Researcher: The target is a bacterial family 4 glycosyl hydrolase, of the alpha-galactosidase/6-phospho-beta-glucosidase group, possibly just one domain: MNKITFMGAGSTVFVRNVLGDCMCTQSLRDWEFALYDIDPVRLQESFEIISAMNRTKGGHGKVTAYLGVENRKEALRGGPIRNQRHPSGPL

The starting binder is an antibody Fv, numbered sequentially along each chain: VH: EVQLVESGGGLVQPGGSLRLSCAASGFTFEIYKMHWVRKAPGKGLEWVARIDPSDGDTRYADSVKGRFTISADTSKNTAYLQMNSLRAEDTAVYYCSRSNPVLTNALDYWGQGTLVTVSS VL: DIQMTQSPSSLSASVGDRVTITCRASQDIRNYLAWYQEKPGKAPKLLIYSATLLQSGVPSRFSGSRSGTDFTLTISSLQPEDFATYYCQQSRSLPFTFGQGTKVEIK

Predicted complex (target, then binder):
Amino acid sequence: MNKITFMGAGSTVFVRNVLGDCMCTQSLRDWEFALYDIDPVRLQESFEIISAMNRTKGGHGKVTAYLGVENRKEALRGGPIRNQRHPSGPL
Amino acid sequence: EVQLVESGGGLVQPGGSLRLSCAASGFTFEIYKMHWVRKAPGKGLEWVARIDPSDGDTRYADSVKGRFTISADTSKNTAYLQMNSLRAEDTAVYYCSRSNPVLTNALDYWGQGTLVTVSS
Amino acid sequence: DIQMTQSPSSLSASVGDRVTITCRASQDIRNYLAWYQEKPGKAPKLLIYSATLLQSGVPSRFSGSRSGTDFTLTISSLQPEDFATYYCQQSRSLPFTFGQGTKVEIK
Repeated sequence: MNKITFMGAGSTVFVRNVLGDCMCTQSLRDWEFALYDIDPVRLQESFEIISAMNRTKGGHGKVTAYLGVENRKEALRGGPIRNQRHPSGPL
Repeated sequence: EVQLVESGGGLVQPGGSLRLSCAASGFTFEIYKMHWVRKAPGKGLEWVARIDPSDGDTRYADSVKGRFTISADTSKNTAYLQMNSLRAEDTAVYYCSRSNPVLTNALDYWGQGTLVTVSS
Repeated sequence: DIQMTQSPSSLSASVGDRVTITCRASQDIRNYLAWYQEKPGKAPKLLIYSATLLQSGVPSRFSGSRSGTDFTLTISSLQPEDFATYYCQQSRSLPFTFGQGTKVEIK
């Protein structure tokens, strides 16, 4: 399954807009949308919002969540940049 | 507020069947995975089954595989556990719970449990 | 399957004591470890998730720690309402597996 990971996913309108566009795009809408944050409250809020968007847009994707620095590698594993040895975003 | 309420427990003879229900409220049901966990008399907690209501994917403990079926009805916000070919060792309090991926899949809310007694 | 070995099986302590319960995983589970409190006649309640993080509404006297595959639940000053059975549980993979439980009795 193809994957895109958003680091610091809990509080950015940009993240929500980008994932919303992915969910409306046929070649991207069935990807894994991984959310990473170190703040469990922010991550919970994003998980609810992005999961609701995915459902509203047909439920084609898979929304996942990764909490804390210990899970950063796993959050990024299997993304397009990870498979090419290039990170998907800064950390 | 998140609530999970189990029902359907009772007394049944070996080889019999029961269906448990778990009515959920206070959260978006289909985005969380639902689990059954049981506690037999004098024993600890044992995970039994899980369903992902978003795609219907199911998983079972080896001890119940082939005898129990977990299901969900998203229109009723309800998970079910159909228990067939019941055995004495299935006697337990059955809890439903949800796992929260934000909390590293911890079981963050639990129902009150429903008692299943399998006895002659 | 990942085995969770919890100790002790039971303990007695006085109000105000520091209580420590340990749990060891048979393989690496990262921080996919939760602690639950079960009181008689009540459902289990999540205390600690991600090995070290306190669930909302849980008193700050509860804490969790990790060293490799060894995990610890600590109650810094035991209160009368802490009489209960405590379970660790790995959430890294299915089947989810629990420690056998630790019954805490208050003298």

How does it sit?

Modeller: Heavy-chain CDR-H1 and CDR-H3 lie along a target helix, covering Leu43, Gln44, Phe47, Glu48, Ser51 and Arg55. Light-chain CDR-L1 meets the target's Glu70, Asn71 and Glu74, while the light-chain framework touches Pro40 and Glu70. Every structure and outcome here comes from computational prediction, with nothing measured in an assay.

Researcher: Heavy-chain Asn100, in CDR-H3, hydrogen-bonds to the target's Gln44. What does asparagine 100 to phenylalanine do?

Modeller: Predicted binding is sharply reduced. The ring lies against the target's Gln44 and Phe47, but the hydrogen bond goes and heavy-chain Tyr32 loses its packing on Phe47. A small polar residue probably suits this spot better.

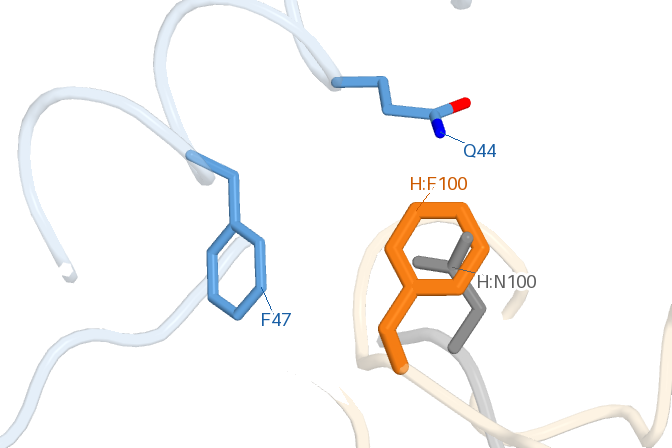
Heavy-chain asparagine 100 to phenylalanine beside Gln44 and Phe47, with the old side chain gray, the new one orange and target residues blue. Here and below, any dashes link polar atoms that lie close in one sampled model; the description keeps to bonds found in a majority of the models.

Researcher: Light-chain Ser50, in CDR-L2, only grazes the target's Leu67. What about serine 50 to leucine?

Modeller: The modelled interaction gets weaker. Leucine does pack on Leu67, but light-chain Arg30 leaves the target's Glu74 and light-chain Asn31 loses its bond to Asn71. The added bulk may disturb CDR-L1.

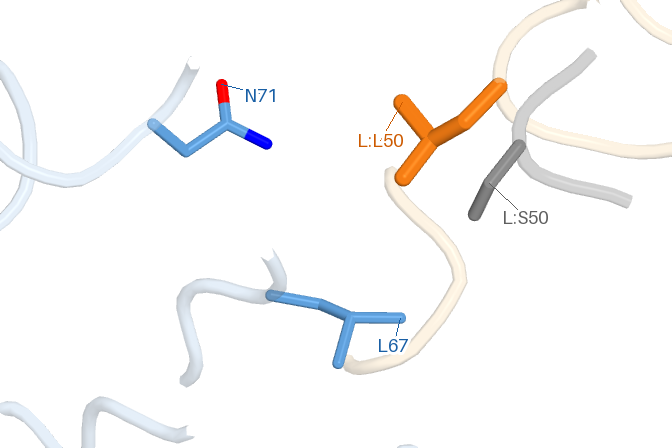
Light-chain serine 50 to leucine, with target Leu67 and Asn71.

Researcher: Light-chain Tyr32, in CDR-L1, brushes the target's Tyr66 and Asn71. And tyrosine 32 to arginine?

Modeller: This mutant has reduced predicted binding. The arginine hydrogen-bonds to Asn71, but light-chain Arg30 trades that partner for a salt bridge with Glu74, and light-chain Arg66 loses its bridge to Glu70. The rearranged polar network seems to cost more than it gains.

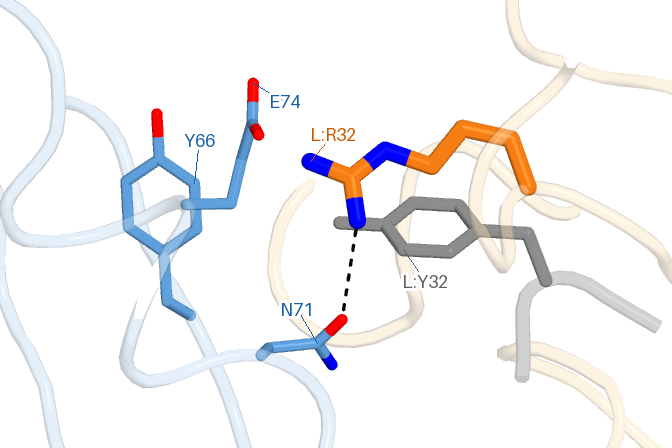
Light-chain tyrosine 32 to arginine, with target Tyr66, Asn71 and Glu74.

Researcher: Light-chain Tyr49, in the framework, rests on the target's Pro40. How does tyrosine 49 to serine fare?

Modeller: Predicted binding is essentially unchanged, so the incumbent stays. Serine makes no lasting contact, but light-chain Leu53 now covers Pro40, which may compensate.

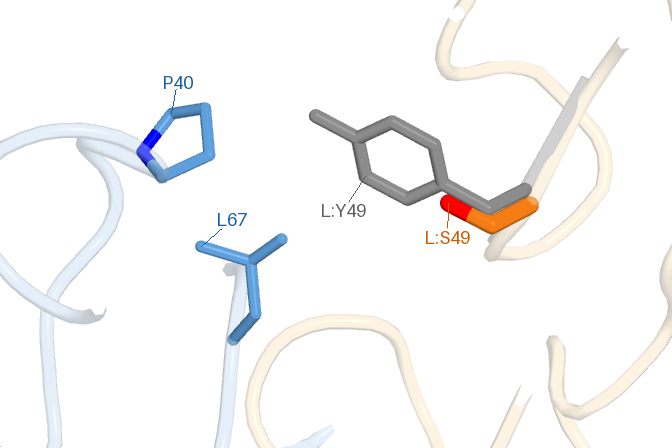
Light-chain tyrosine 49 to serine, with target Pro40 and Leu67.

Researcher: At that same Pro40 contact, what about light-chain tyrosine 49 to aspartate?

Modeller: Here the modelled interaction weakens. Aspartate also fails to engage the target, and nothing else takes over Pro40. An unpaired charge is probably unwelcome beside this nonpolar surface.

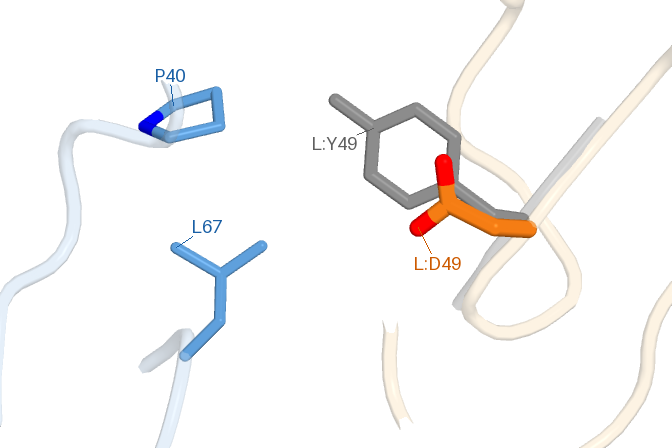
Light-chain tyrosine 49 to aspartate, with target Pro40 and Leu67.

Researcher: And the opposite charge over Pro40, light-chain tyrosine 49 to arginine?

Modeller: Predicted binding is reduced. Arginine only skims the target's Pro40 and Leu67, and the salt bridge from light-chain Arg66 to Glu70 disappears. Neither charge appears to suit this patch.

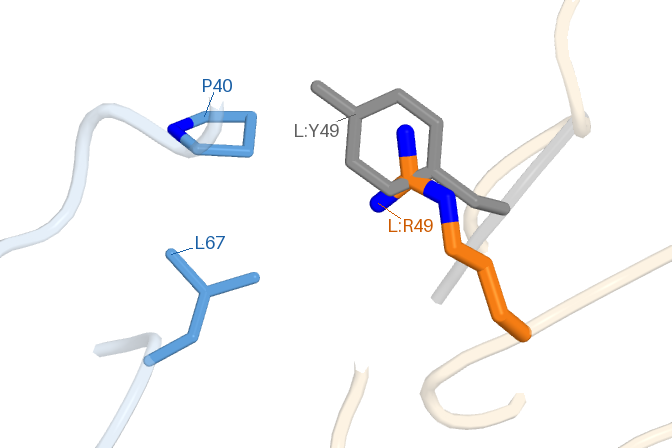
Light-chain tyrosine 49 to arginine, with target Pro40 and Leu67.

Researcher: Heavy-chain Glu30, in CDR-H1, packs against the target's Arg55 and forms a salt bridge with it. What happens with glutamate 30 to aspartate?

Modeller: The modelled interaction holds about steady, and the incumbent keeps glutamate. The shorter acid gives up the packing but retains the bridge, suggesting that charge matters more than length.

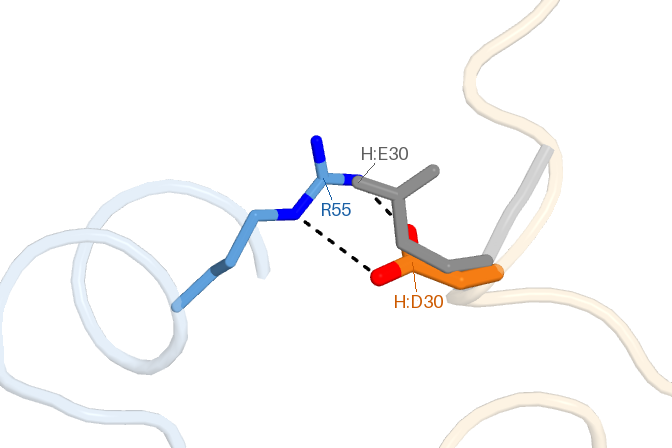
Heavy-chain glutamate 30 to aspartate, with target Arg55.

Researcher: Light-chain Asn31, in CDR-L1, hydrogen-bonds to the target's Asn71 and packs on Glu70, also bonding to it through its own backbone. What about asparagine 31 to aspartate?

Modeller: Predicted binding is about the same, and the swap is not kept. The backbone bond goes, but the Glu70 packing and Asn71 bond survive, probably because the two residues are so alike in shape.

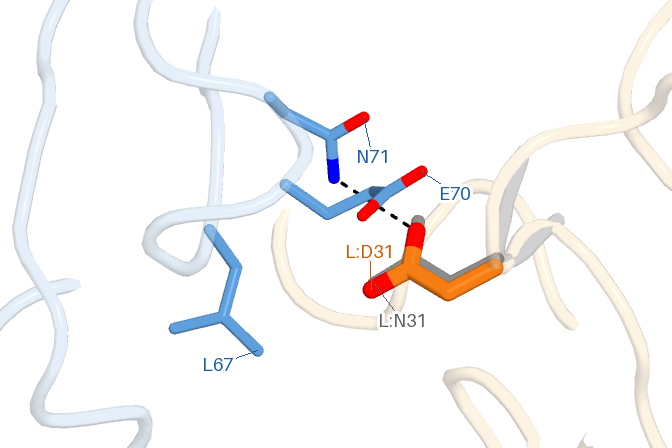
Light-chain asparagine 31 to aspartate, with target Leu67, Glu70 and Asn71.

Researcher: Back at the ring on the target's Pro40, what does light-chain tyrosine 49 to phenylalanine do?

Modeller: The modelled interaction gets stronger, and this mutant becomes the incumbent. Phenylalanine packs on both Pro40 and Leu67. Heavy-chain Val102 also reaches Pro40, and light-chain Asn31 bonds to the Leu67 backbone. Dropping the hydroxyl plausibly lets the ring settle into the nonpolar patch.

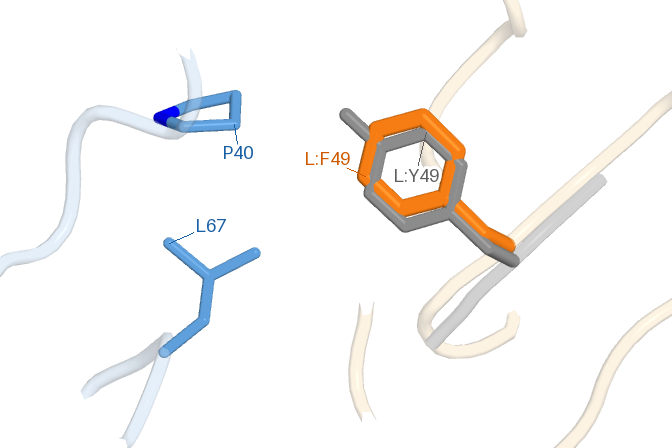
Light-chain tyrosine 49 to phenylalanine, with target Pro40 and Leu67.

Researcher: Heavy-chain Asn100 still bonds to the target's Gln44. How does asparagine 100 to phenylalanine fare on this new background?

Modeller: Predicted binding is greatly reduced. The ring again exchanges the hydrogen bond for packing on Gln44 and Phe47, and now the binder shifts, taking heavy-chain Val102 off Pro40. Seeing the loss on both backgrounds supports a need for a compact polar side chain.

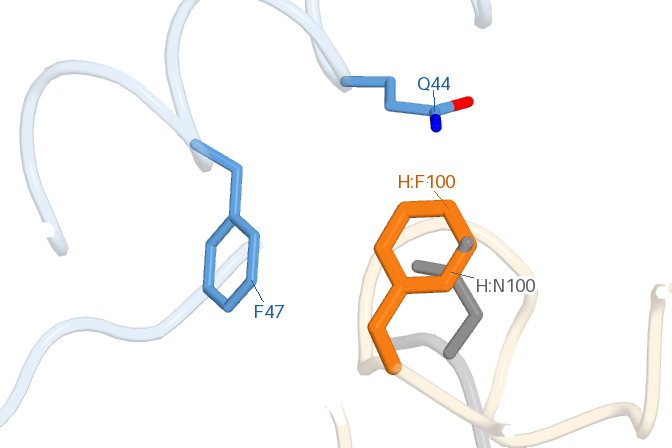
Heavy-chain asparagine 100 to phenylalanine, with target Gln44 and Phe47.

Researcher: Heavy-chain Asn105, in CDR-H3, has no consistent contact with the target. What about asparagine 105 to valine?

Modeller: The modelled interaction is weaker. Valine touches the target's terminal Leu91, while light-chain Asn31 loses its bond to the Leu67 backbone. A chain end may be too mobile to offer much.

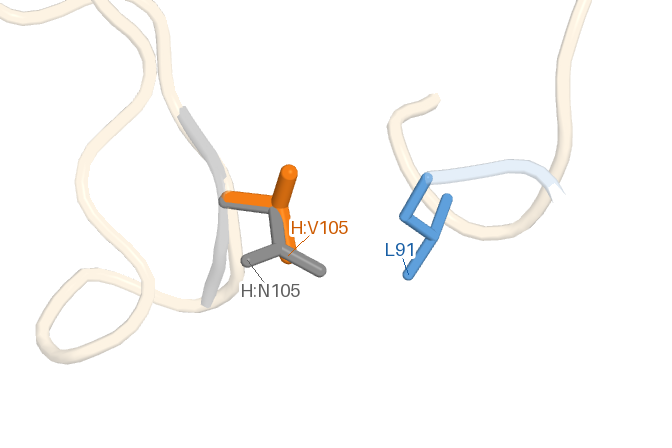
Heavy-chain asparagine 105 to valine, with target Leu91.

Researcher: In the incumbent, light-chain Arg30 of CDR-L1 packs on the target's Glu70 and Glu74 and hydrogen-bonds to Asn71. And arginine 30 to isoleucine?

Modeller: That reduces predicted binding. Isoleucine keeps only the Glu70 packing, and light-chain Asn31 again lets go of Leu67. This acidic surface likely favors a long, positive hydrogen-bond donor.

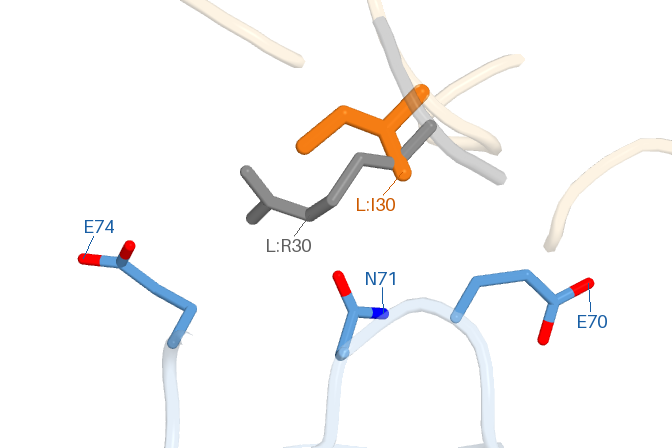
Light-chain arginine 30 to isoleucine, with target Glu70, Asn71 and Glu74.

Researcher: Returning to heavy-chain Asn105, which sits clear of the target, what does asparagine 105 to phenylalanine give?

Modeller: A weaker modelled interaction. The ring reaches the target's Leu91, but heavy-chain Val102 leaves Pro40, and the light-chain bonds from Arg30 to Asn71 and Asn31 to Leu67 are lost. Both hydrophobic swaps here seem to gain a peripheral contact at the expense of the main site.

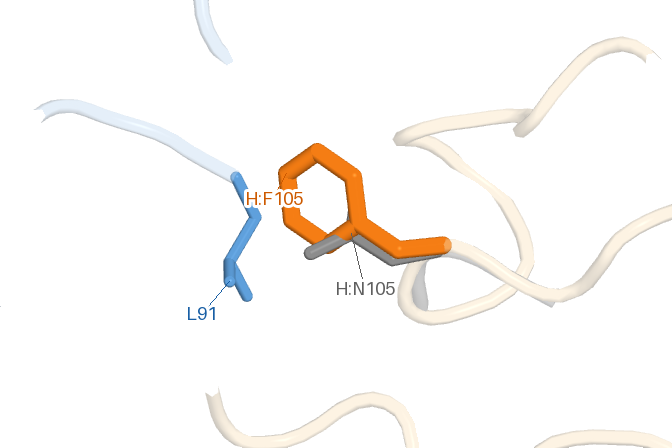
Heavy-chain asparagine 105 to phenylalanine, with target Leu91.

Researcher: Heavy-chain Val102, in CDR-H3, nestles among the target's Pro40, Leu43, Gln44 and Phe47. What about valine 102 to arginine?

Modeller: Predicted binding is drastically reduced. The mutant has no reliable placement on the target, so its contacts cannot be read. Presumably this snug, mostly nonpolar site cannot house a long charged side chain.

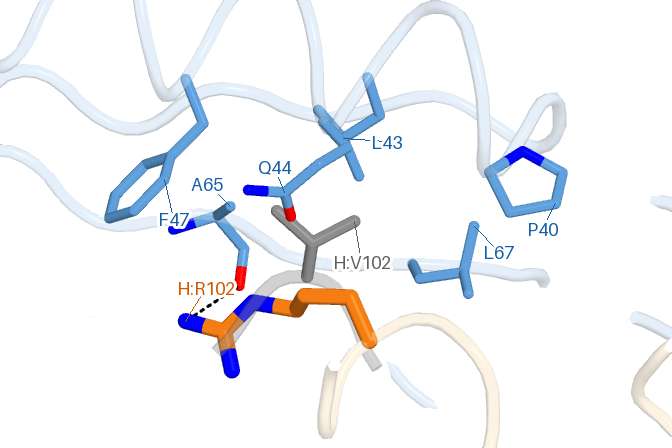
Heavy-chain valine 102 to arginine, with target Pro40, Leu43, Gln44, Phe47, Ala65 and Leu67.

Researcher: Heavy-chain Ile31, in CDR-H1, lies against the target's Phe47, Glu48 and Ser51. How does isoleucine 31 to phenylalanine fare?

Modeller: Predicted binding is improved, making this the incumbent, with light-chain Phe49 retained. The ring sits farther along the helix, on Ser51, Ala52 and Arg55. Small serine and alanine side chains probably leave room for it to lie flat beside the arginine.

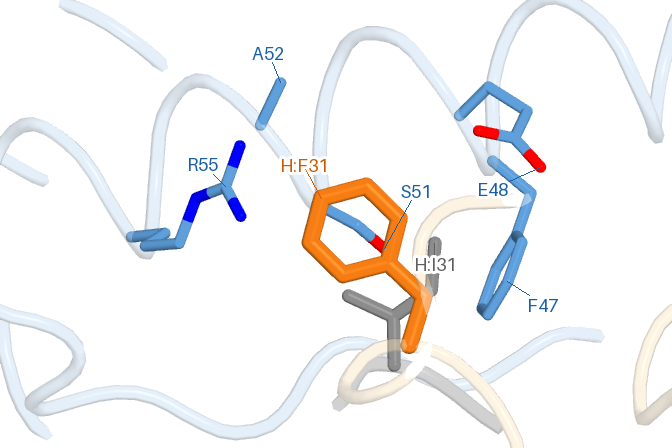
Heavy-chain isoleucine 31 to phenylalanine, with target Phe47, Glu48, Ser51, Ala52 and Arg55.

Researcher: Light-chain Asn31 now bonds to the target's Asn71 and Leu67 backbone, and packs on Glu70. What about asparagine 31 to tyrosine?

Modeller: The modelled interaction gets much weaker. Tyrosine keeps only the Glu70 packing, the binder moves, and light-chain Phe49 comes off Pro40. Since aspartate is tolerated here, the ring's size is the likely problem.

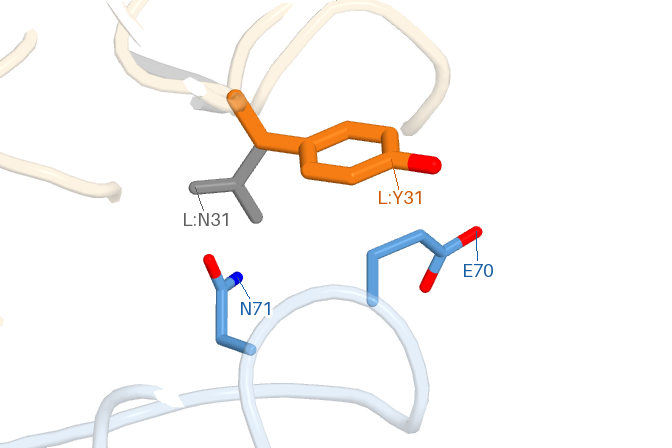
Light-chain asparagine 31 to tyrosine, with target Glu70 and Asn71 and the old binder superimposed on the new pose.

Researcher: Heavy-chain Val102 still contacts the target's Pro40, Leu43, Gln44 and Phe47. And valine 102 to phenylalanine?

Modeller: Predicted binding is reduced, though less severely than with arginine. The ring keeps all but Pro40, while heavy-chain Phe31 leaves Arg55 and heavy-chain Tyr32 loses Gln44 and Phe47. Nonpolar character seems to fit, but the extra bulk probably displaces CDR-H1.

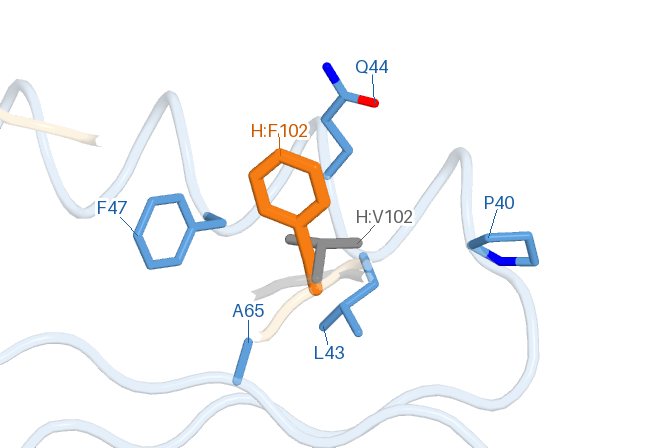
Heavy-chain valine 102 to phenylalanine, with target Pro40, Leu43, Gln44, Phe47 and Ala65.

Researcher: Which design comes out best overall?

Modeller: The one combining light-chain tyrosine 49 to phenylalanine with heavy-chain isoleucine 31 to phenylalanine. Its interface is confidently modelled, and its predicted binding is improved over the start: VH: EVQLVESGGGLVQPGGSLRLSCAASGFTFEFYKMHWVRKAPGKGLEWVARIDPSDGDTRYADSVKGRFTISADTSKNTAYLQMNSLRAEDTAVYYCSRSNPVLTNALDYWGQGTLVTVSS VL: DIQMTQSPSSLSASVGDRVTITCRASQDIRNYLAWYQEKPGKAPKLLIFSATLLQSGVPSRFSGSRSGTDFTLTISSLQPEDFATYYCQQSRSLPFTFGQGTKVEIK

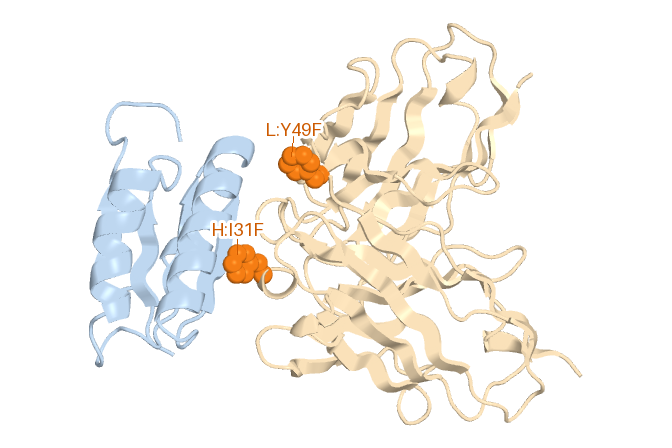
The final complex, with the target pale blue, the binder pale orange and side chains that differ from the start as orange spheres.

Researcher: What does this target want from a binder?

Modeller: Along the target helix, the predictions favor a compact nonpolar residue at heavy-chain 102 against Leu43 and Phe47, a small hydrogen-bonding one at heavy-chain 100 for Gln44, an aromatic at heavy-chain 31 over Ser51 and Ala52, and an acid at heavy-chain 30 for Arg55. On the light chain, they favor phenylalanine at 49 over the target's Pro40 and Leu67, with arginine at 30 and a small polar residue at 31 facing the Glu70, Asn71 and Glu74 patch.

They disfavor charge at light-chain 49, arginine at light-chain 32, and bulky residues at heavy-chain 100 and 102 or light-chain 31. Hydrophobic swaps at light-chain 50 and heavy-chain 105 are also disfavored: each adds a contact, but established ones are lost elsewhere.